Designing a minibinder against YrrM

The target is the putative O-methyltransferase YrrM from Mycoplana dimorpha, possibly just one domain of it. The site combines several helices with nearby loops, including the C-terminal tail, and mixes hydrophobic with charged side chains. The binder has 89 residues and meets it with two helices.

Target sequence: MEFTEDWTTNKLDLWLPVLAEMRDEPTDILEAGTFEGRSAIALLDYMPKSRITCIDHFKDADVEGRFDRNMAAYGDRVTKRKGSAVVIMEQLRRKHASYDLIYLDCAKERTGAFIVSALGWHMLKVGGIIIWDDLNWQKTRNPARRAEPGSKLFIKTFWRSMKVLHHPVSNPRWSGQLIARKVSDDWPDYELPDM

Starting binder: MDDDDDDRREERRRRRREAIEEFDINDKLFQSVKELFELKAEMKIRRKKFSPEEKKKIFRKDRRLLRRMTQIFELDRMDLLEELEELER

Modelled complex:
């Protein structure tokens, strides 16, 4: 069995110091953009009392098949939700779902990225951890309409309600992850970010 | 050849339906998020003793955020409209 261990090892190096306090606690995890489940498995293995809800479109049947096989050993610790992240997260919000850890890796559009950031933030417990991945990636059909991704607008707006535990690096070879703890459920003091 | 043309027309119709559905979902959820932010700003004001001037400042800042949210939505709307034109009749 071969994995891209350097990719997984790099994520673990970022996560382990941040997640150490949660390791032995029952935790509820939400992942939007789970792909083949590699990140979900790393979290489940590191936090043996955790349960995860994994969201992906799973439009590629080979990806979905690998996800299903990879997650089979984790049994009822894994809940698969196939579909649009914005739709599924709104459904979870209406059911009053709440999470200790939220991982967002589904930033396709500016608006969609903002929506899932807001929904994830709402469902995140105070003291909980949120991870934004792919902050430098943006889907656009017209380069003349490039703009800040919606996740960056959210992060800048709610900056004072979070304690940033890891800043994304400016290296083009590294994914742009921001890791933060939610320290307040209050609305921020409003300094609108520059665009 | 005729079967290939029918398959490609059906594929374009499917892609149009998906793009329209995605636009409608995002529009509805954007309005829901906007309403949630307006409610949370109101609750913050009601929970704390703010002067009238402080309340005005909070509302001005909240409206600036809503304008930026509208700007990113309009850019995505423009991109969707171009996609629909490419897939149209």
């Amino acid at each position: 069995m071969e994995f891209t261990e350097d990719w997984t090892t790099n994520k673990l190096d970022l996560w382990l110091p941040v997640l150490a306090e949660m390791r032995d606690e029952p935790t509820d995890i939400l992942e939007a953009g789970t792909f083949e489940g590699r990140s979900a498995i790393a979290l489940l293995d590191y936090m043996p009392k955790s349960r995860i809800t994994c969201i992906d479109h799973f439009k590629d049947a080979d990806v979905e098949g690998r996800f299903d096989r990879n997650m089979a050993a984790y049994g009822d610790r894994v809940t698969k939700r196939k579909g649009s992240a914005v739709v599924i997260m709104e459904q979870l919000r209406r059911k009053h779902a709440s999470y200790d850890l939220i991982y967002l890796d589904c930033a396709k559009e500016r608006t969609g990225a903002f929506i899932v950031s807001a929904l994830g933030w709402h469902m995140l417990k105070v003291g909980g951890i949120i991870i934004w991945d792919d902050l430098n990636w943006q889907k656009t059909r017209n380069p003349a309409r490039r703009a800040e991704p919606g996740s960056k607008l959210f992060i800048k707006t709610f900056w004072r309600s979070m304690k940033v535990l890891h800043h994304p690096v400016s290296n083009p070879r590294w994914s742009g992850q921001l890791i933060a703890r939610k320290v307040s459920d209050d609305w921020p003091d409003y300094e609108l970010p520059d665009m | 050849m005729d079967d290939d043309d029918d398959d490609r027309r059906e594929e374009r119709r499917r892609r149009r339906r998906e793009a329209i559905e995605e636009f409608d979902i995002n529009d509805k959820l954007f309005q829901s998020v906007k309403e949630l932010f307006e409610l949370k700003a109101e609750m913050k004001i009601r929970r704390k003793k703010f002067s009238p001037e402080e309340k005005k400042k909070i509302f001005r800042k909240d409206r600036r955020l809503l304008r930026r949210m509208t700007q990113i939505f309009e850019l995505d709307r423009m991109d969707l409209l171009e996609e629909l034109e490419e897939l149209e009749r």

Every structure and outcome here is a computed prediction, not a laboratory measurement. Each round mutates the incumbent, the best binder so far, and is judged against it. Residues belong to the binder unless assigned to the target.

1. Would a variant with isoleucine in place of Lys40 and phenylalanine in place of Lys61 hold the target more or less tightly? Result: far less tightly, by prediction. Lys40 lies against target Trp187, and Lys61 hydrogen-bonds to the backbone of target Tyr190. Neither replacement can donate a side-chain hydrogen bond, but the variant has no reliable pose to show which change matters.

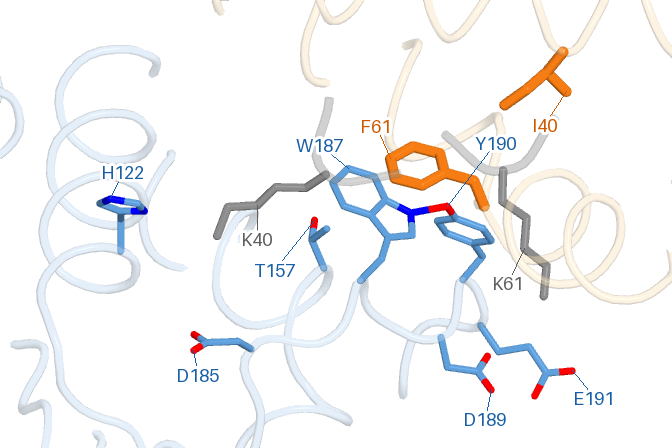
Isoleucine at 40 and phenylalanine at 61 near target Trp187 and Tyr190, with old side chains gray, new ones orange and target residues blue. The close-ups each come from a single predicted structure, whose polar contacts are dashed; the text follows the consensus of the predictions, so the two can differ.

2. Do threonine in place of Ile58 and valine in place of Leu65 strengthen, weaken or preserve binding? Result: they weaken it, by this estimate. Ile58 has no steady contact, and Leu65 only grazes target Thr157 and Leu192. The variant cannot be placed confidently. Both replacements are β-branched and may suit a helix poorly.

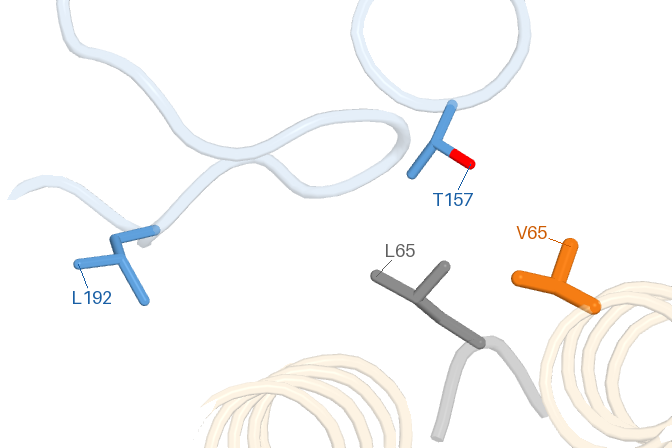
Valine in place of Leu65, with target Thr157 and Leu192.

3. Is binding unchanged with arginine in place of Phe37, glutamine in place of Ile58 and Glu86, and leucine in place of Phe73? Result: no, predicted binding drops sharply. Phe37 nestles among target Phe114, Phe158 and Trp187, plausibly a poor home for a charge. Phe73 touches target Thr111, while the other positions lack steady contacts. No dependable pose emerges.

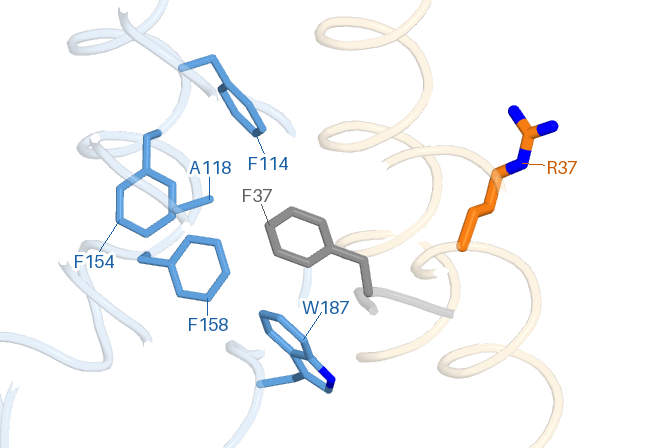
Arginine at 37, overlaid on the earlier pose, with target Phe114, Phe158 and Trp187.

4. Would a variant with leucine in place of both Arg68 and Glu82 bind better or worse? Result: much worse in the model. Arg68 rests on target Leu153, and Glu82 forms a salt bridge with target Arg145. Leucine lacks the reach of one and the charge of the other, which may explain the uncertain placement.

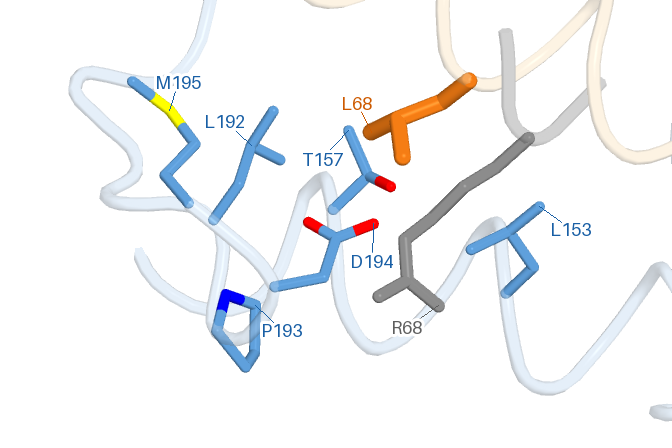
Leucine in place of Arg68, with target Leu153, Thr157 and Leu192.

5. What is the best estimate for valine in place of Leu29 and leucine in place of Ile58? Result: predicted binding strengthens greatly, and this becomes the incumbent. Val29 keeps leucine's contacts with target Glu90 and Ile115 and adds target Val86. Ser32 gains hydrogen bonds to target Glu90 and Arg94, and Val33 reaches target Leu119. The smaller residue may let the first helix settle closer, though Leu58, still without steady contact, could contribute indirectly.

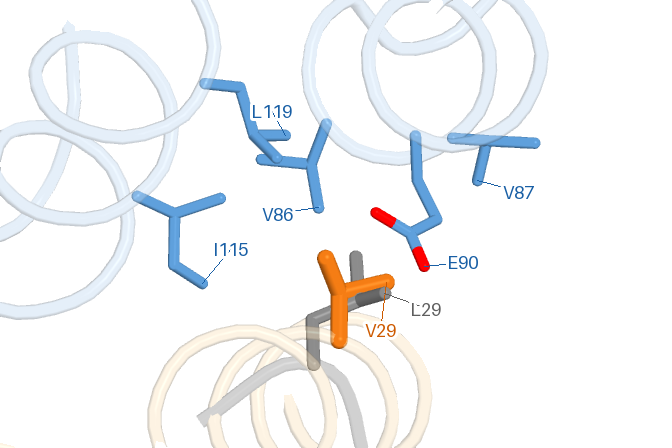
Valine in place of Leu29, with target Val86, Glu90 and Ile115.

6. Do lysine in place of Asn26, glutamate in place of Leu65, alanine in place of Asp79 and isoleucine in place of Glu82 leave binding unchanged? Result: no, computed binding falls steeply. Lys26 gains a salt bridge to target Glu109, but the pose shifts. Position 65 leaves target Thr157 and Trp187, and the bridges from 79 and 82 to the target's arginines vanish, losses that probably outweigh the gain.

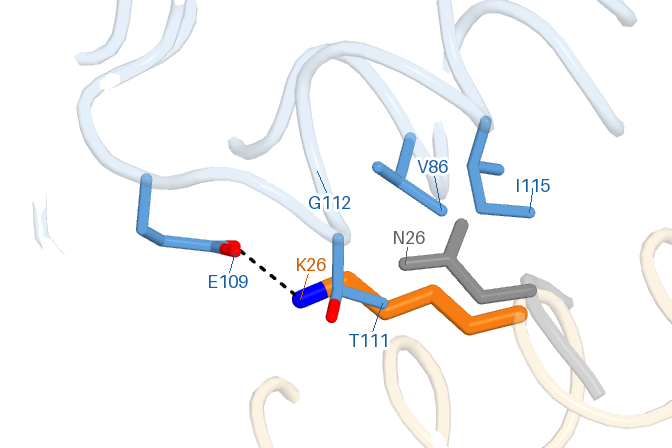
Lysine at 26, with the old binder overlaid on the new pose, near target Glu109 and Ile115.

7. Would a variant with aspartate in place of both Ile72 and Glu82 bind better or worse? Result: far worse, as modelled. Ile72 packs against target Arg110 and Phe114, whereas Asp72 merely brushes its surroundings. Asp82 keeps the bridge to target Arg145, so lost hydrophobic packing at 72 is the likelier cause.

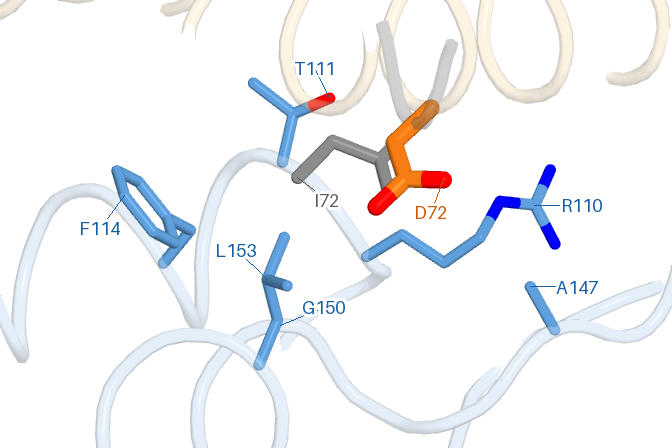
Aspartate in place of Ile72, with target Arg110, Phe114 and Leu153.

8. Do phenylalanine in place of Lys61 and leucine in place of Phe73 strengthen, weaken or preserve binding? Result: they strengthen it, by this estimate, and both are kept. Phe61 trades a backbone hydrogen bond for broad packing on target Thr157, Trp187, Pro188, Tyr190 and Leu192, a largely nonpolar cradle suited to a ring. Leu73 still touches target Thr111. Both mutations appeared in earlier losing variants, so their companions or the earlier background probably caused those losses.

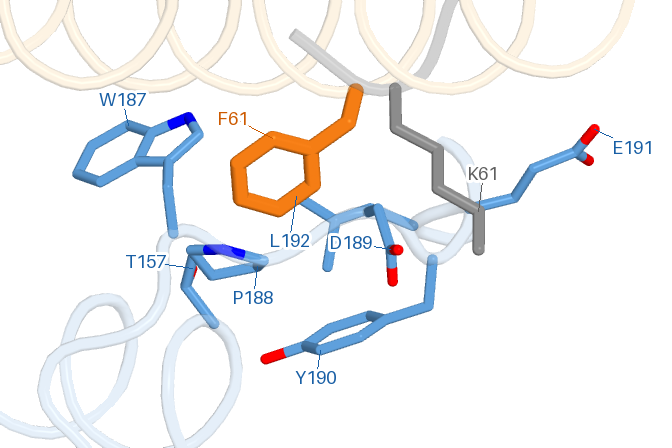
Phenylalanine in place of Lys61, with target Trp187, Pro188, Tyr190 and Leu192.

9. Do tyrosine in place of Phe37 and alanine in place of Leu75 leave binding unchanged? Result: no, expected binding goes far down, with no trustworthy pose. Tyrosine may force a hydroxyl into Phe37's hydrophobic pocket, lined by target Phe114, Ala118, Phe158 and Trp187. Alanine is probably too short to match Leu75's packing on target Arg110 and Arg145.

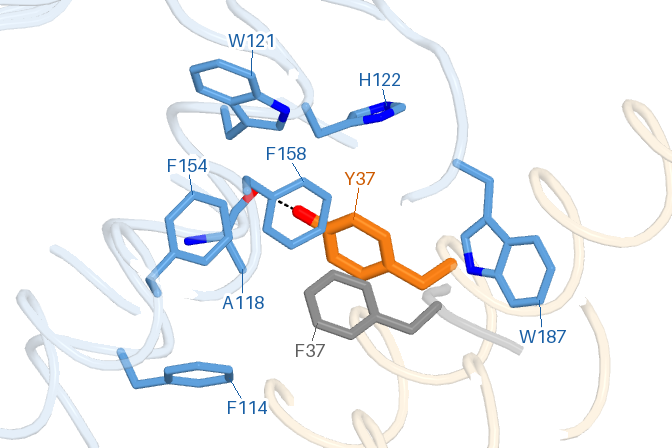
Tyrosine in place of Phe37, with target Phe114, Ala118, Phe158 and Trp187.

10. Would a variant with arginine in place of Glu22, aspartate in place of Ser32, valine in place of Arg68 and methionine in place of Ile72 bind better or worse? Result: much worse, by prediction. The variant removes a like-charge pairing with target Glu109 yet finds no convincing pose. Aspartate at 32 may repel target Glu90, and valine cannot copy Arg68's hydrogen bond to the backbone of target Pro193. The individual effects remain unresolved.

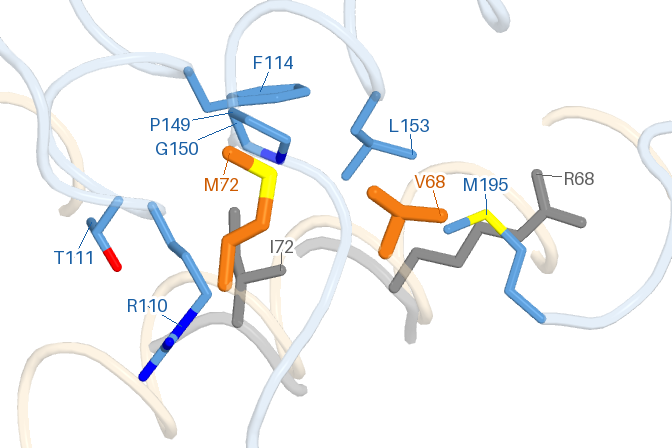
Methionine at 72 and valine at 68, overlaid on the earlier pose, with target Arg110, Phe114 and Leu153.

11. What is the best estimate for phenylalanine in place of both Arg68 and Leu75? Result: predicted binding weakens greatly, and placement is unreliable. Arg68 stretches across target Leu153, Leu192 and Met195 while donating its hydrogen bond, a combination no phenyl ring offers. A ring at 75 might also crowd target Arg110 and Arg145.

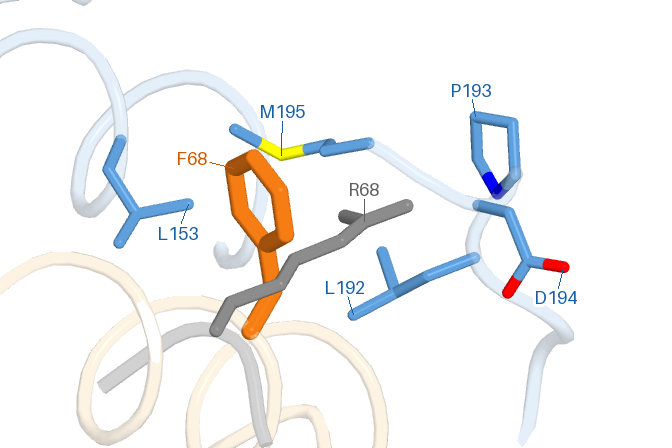
Phenylalanine at 68, overlaid on the earlier pose, with target Leu153, Leu192 and Met195.

12. Do aspartate in place of Glu22 and leucine in place of Ile72 leave binding unchanged? Result: yes, roughly, in the model, so the incumbent stays. Leu72 reproduces isoleucine's packing on target Arg110, Phe114 and Leu153, suggesting that either aliphatic shape fits. Asp22 withdraws from target Glu109 without evident benefit.

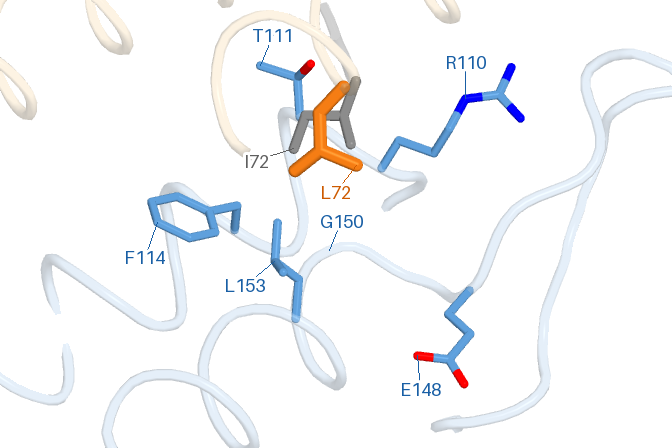
Leucine in place of Ile72, with target Arg110, Phe114 and Leu153.

13. Would a variant with arginine in place of Glu18 and phenylalanine in place of Arg67 bind better or worse? Result: neither; predicted binding is about the same, and the incumbent remains. Glu18's salt bridge to target Lys59 disappears, as does Arg67's faint contact with target Asp194. Both positions appear peripheral.

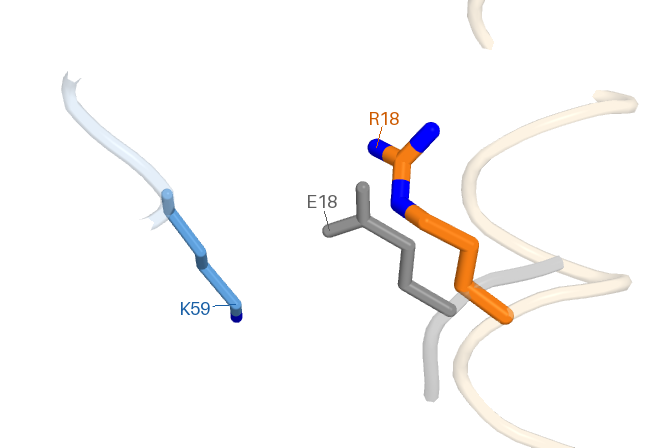
Arginine in place of Glu18, with target Lys59.

14. Do alanine in place of Glu22 and glutamine in place of Phe30 strengthen, weaken or preserve binding? Result: they weaken it severely, by this estimate, leaving no credible pose. Phe30 covers target Thr111, Phe114 and Ile115. Since position 22 has already tolerated a change, a polar amide on this hydrophobic patch is the stronger suspect.

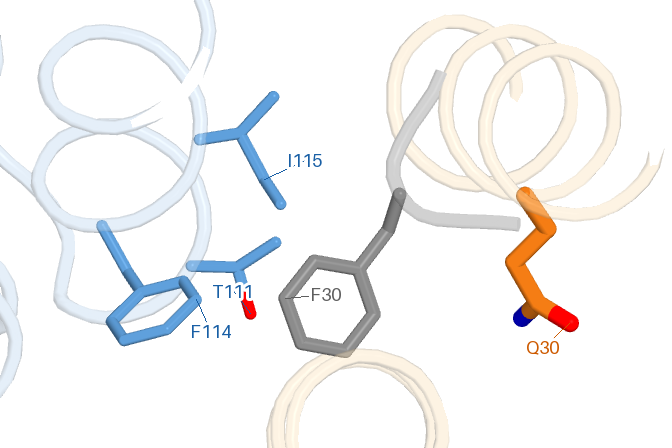
Glutamine in place of Phe30, with target Thr111, Phe114 and Ile115.

15. Is binding unchanged with leucine in place of Phe30, methionine in place of Ala41, tyrosine in place of Lys44 and lysine in place of Glu54? Result: no, predicted binding goes up, and all four carry forward. Leu30 loses target Phe114 but still covers target Thr111 and Ile115. Met41 and Tyr44 offer larger nonpolar surfaces to target Trp187. Lys44's bridges to target Asp186 and Asp189 go, but Lys54 picks up the latter. No single mutation can claim the gain.

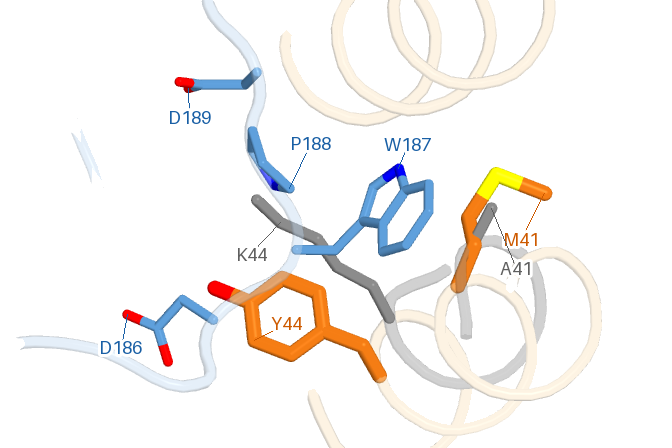
Tyrosine at 44 and methionine at 41, with target Asp186, Trp187 and Asp189.

16. Would a variant with glutamine in place of Glu22 and isoleucine in place of Leu58 bind better or worse? Result: about the same by prediction, so the incumbent stands. Gln22 just skims target Glu109. Ile58 keeps leucine's contact with target Asp189 but loses target Trp187, apparently at little cost.

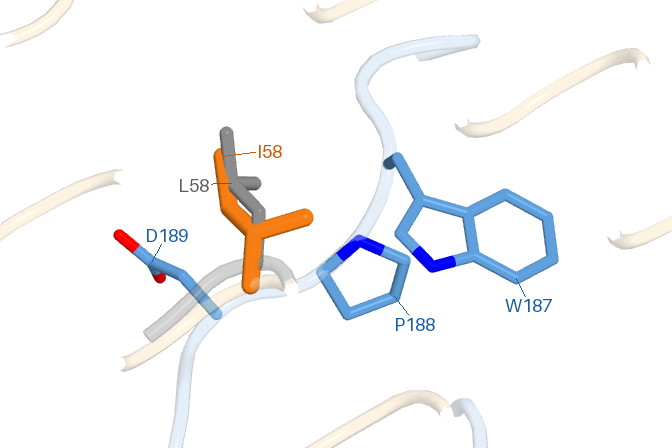
Isoleucine in place of Leu58, with target Trp187 and Asp189.

17. What is the best estimate for phenylalanine in place of Val33, threonine in place of Lys40, methionine in place of Arg68 and tyrosine in place of Asp79? Result: modelled binding weakens greatly, with no settled pose. A ring at 33 may crowd target Leu119. The other mutations remove charged groups that engage the target: Lys40 with His122 and Asp185, Arg68 with Thr157 and Pro193, and Asp79 with Arg110 and Arg145.

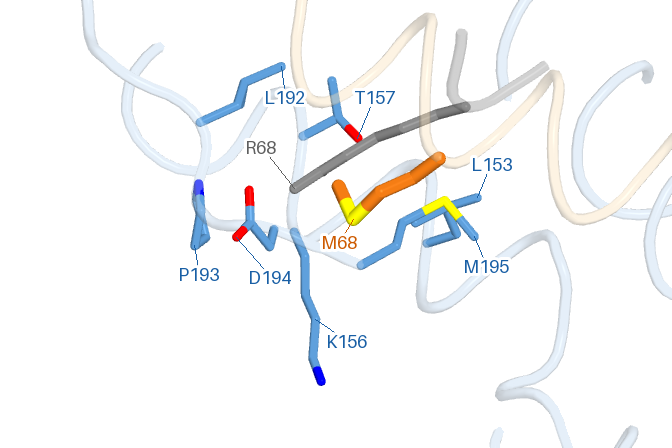
Methionine at 68, overlaid on the earlier pose, with target Leu153, Thr157 and Pro193.

18. Is binding unchanged with tryptophan in place of Asn26, histidine in place of Leu36, methionine in place of Tyr44 and asparagine in place of Arg60? Result: no, predicted binding drops sharply. Trp26 touches more of the target, but the pose shifts, and Ile25, Val29 and Leu30 lose contacts, perhaps displaced by its bulk. His36 hydrogen-bonds to target Arg93 but leaves target His122, while Met44 and Asn60 make no steady contact.

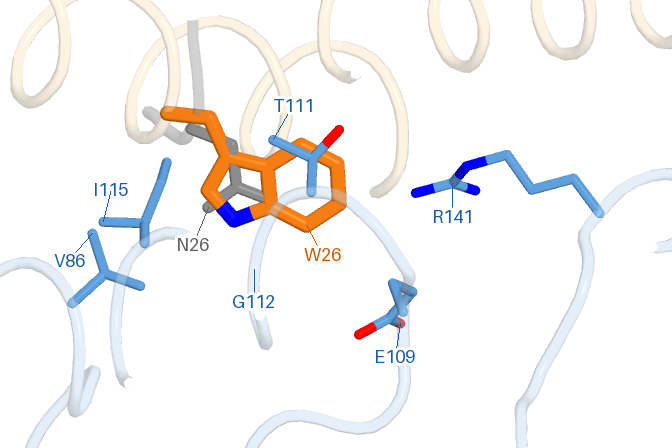
Tryptophan in place of Asn26, with target Val86, Glu109, Thr111 and Ile115.

The best design overall comes from round 15 and includes the mutations from rounds 5 and 8. It is predicted to bind far better than the start, with a confidently modelled interface.

Final binder: MDDDDDDRREERRRRRREAIEEFDINDKVLQSVKELFELKMEMYIRRKKFSPEKKKKLFRFDRRLLRRMTQILELDRMDLLEELEELER

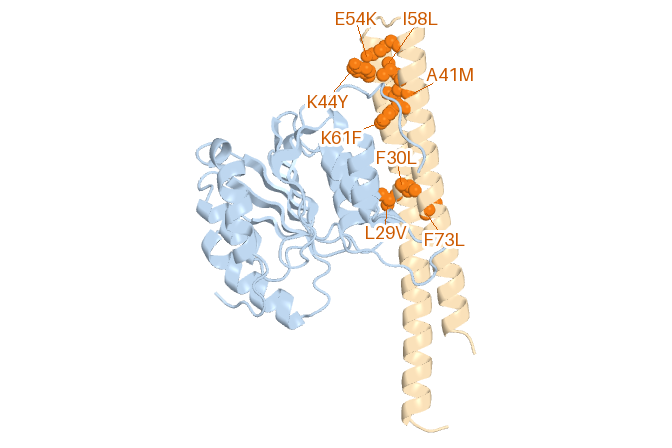
The final complex, with the target pale blue, the binder pale orange and side chains that differ from the start as orange spheres.

The predictions favor compact hydrophobic residues on the first helix, Val29, Leu30 and Val33, against target Val86, Ile115 and Leu119, with Ser32 hydrogen-bonding alongside. Around target Phe158 and Trp187, they favor the rings of Phe37 and Phe61, supported by Met41, Tyr44 and Leu65. Position 72 takes isoleucine or leucine against target Phe114.

The favored charges complement the target's: Lys40 and Lys54 face its acidic tail, while Asp76, Asp79 and Glu82 meet its Arg110 and Arg145. Long, hydrogen-bonding Arg68 also looks worth keeping, since every variant replacing it loses heavily. Positions 18, 22 and 67 appear more forgiving.

Because mutations always come in groups here, these preferences are inferences. The predictions discourage polar groups at 30, 37 and 72, large side chains at 26, and giving up the salt bridges to the target's arginines.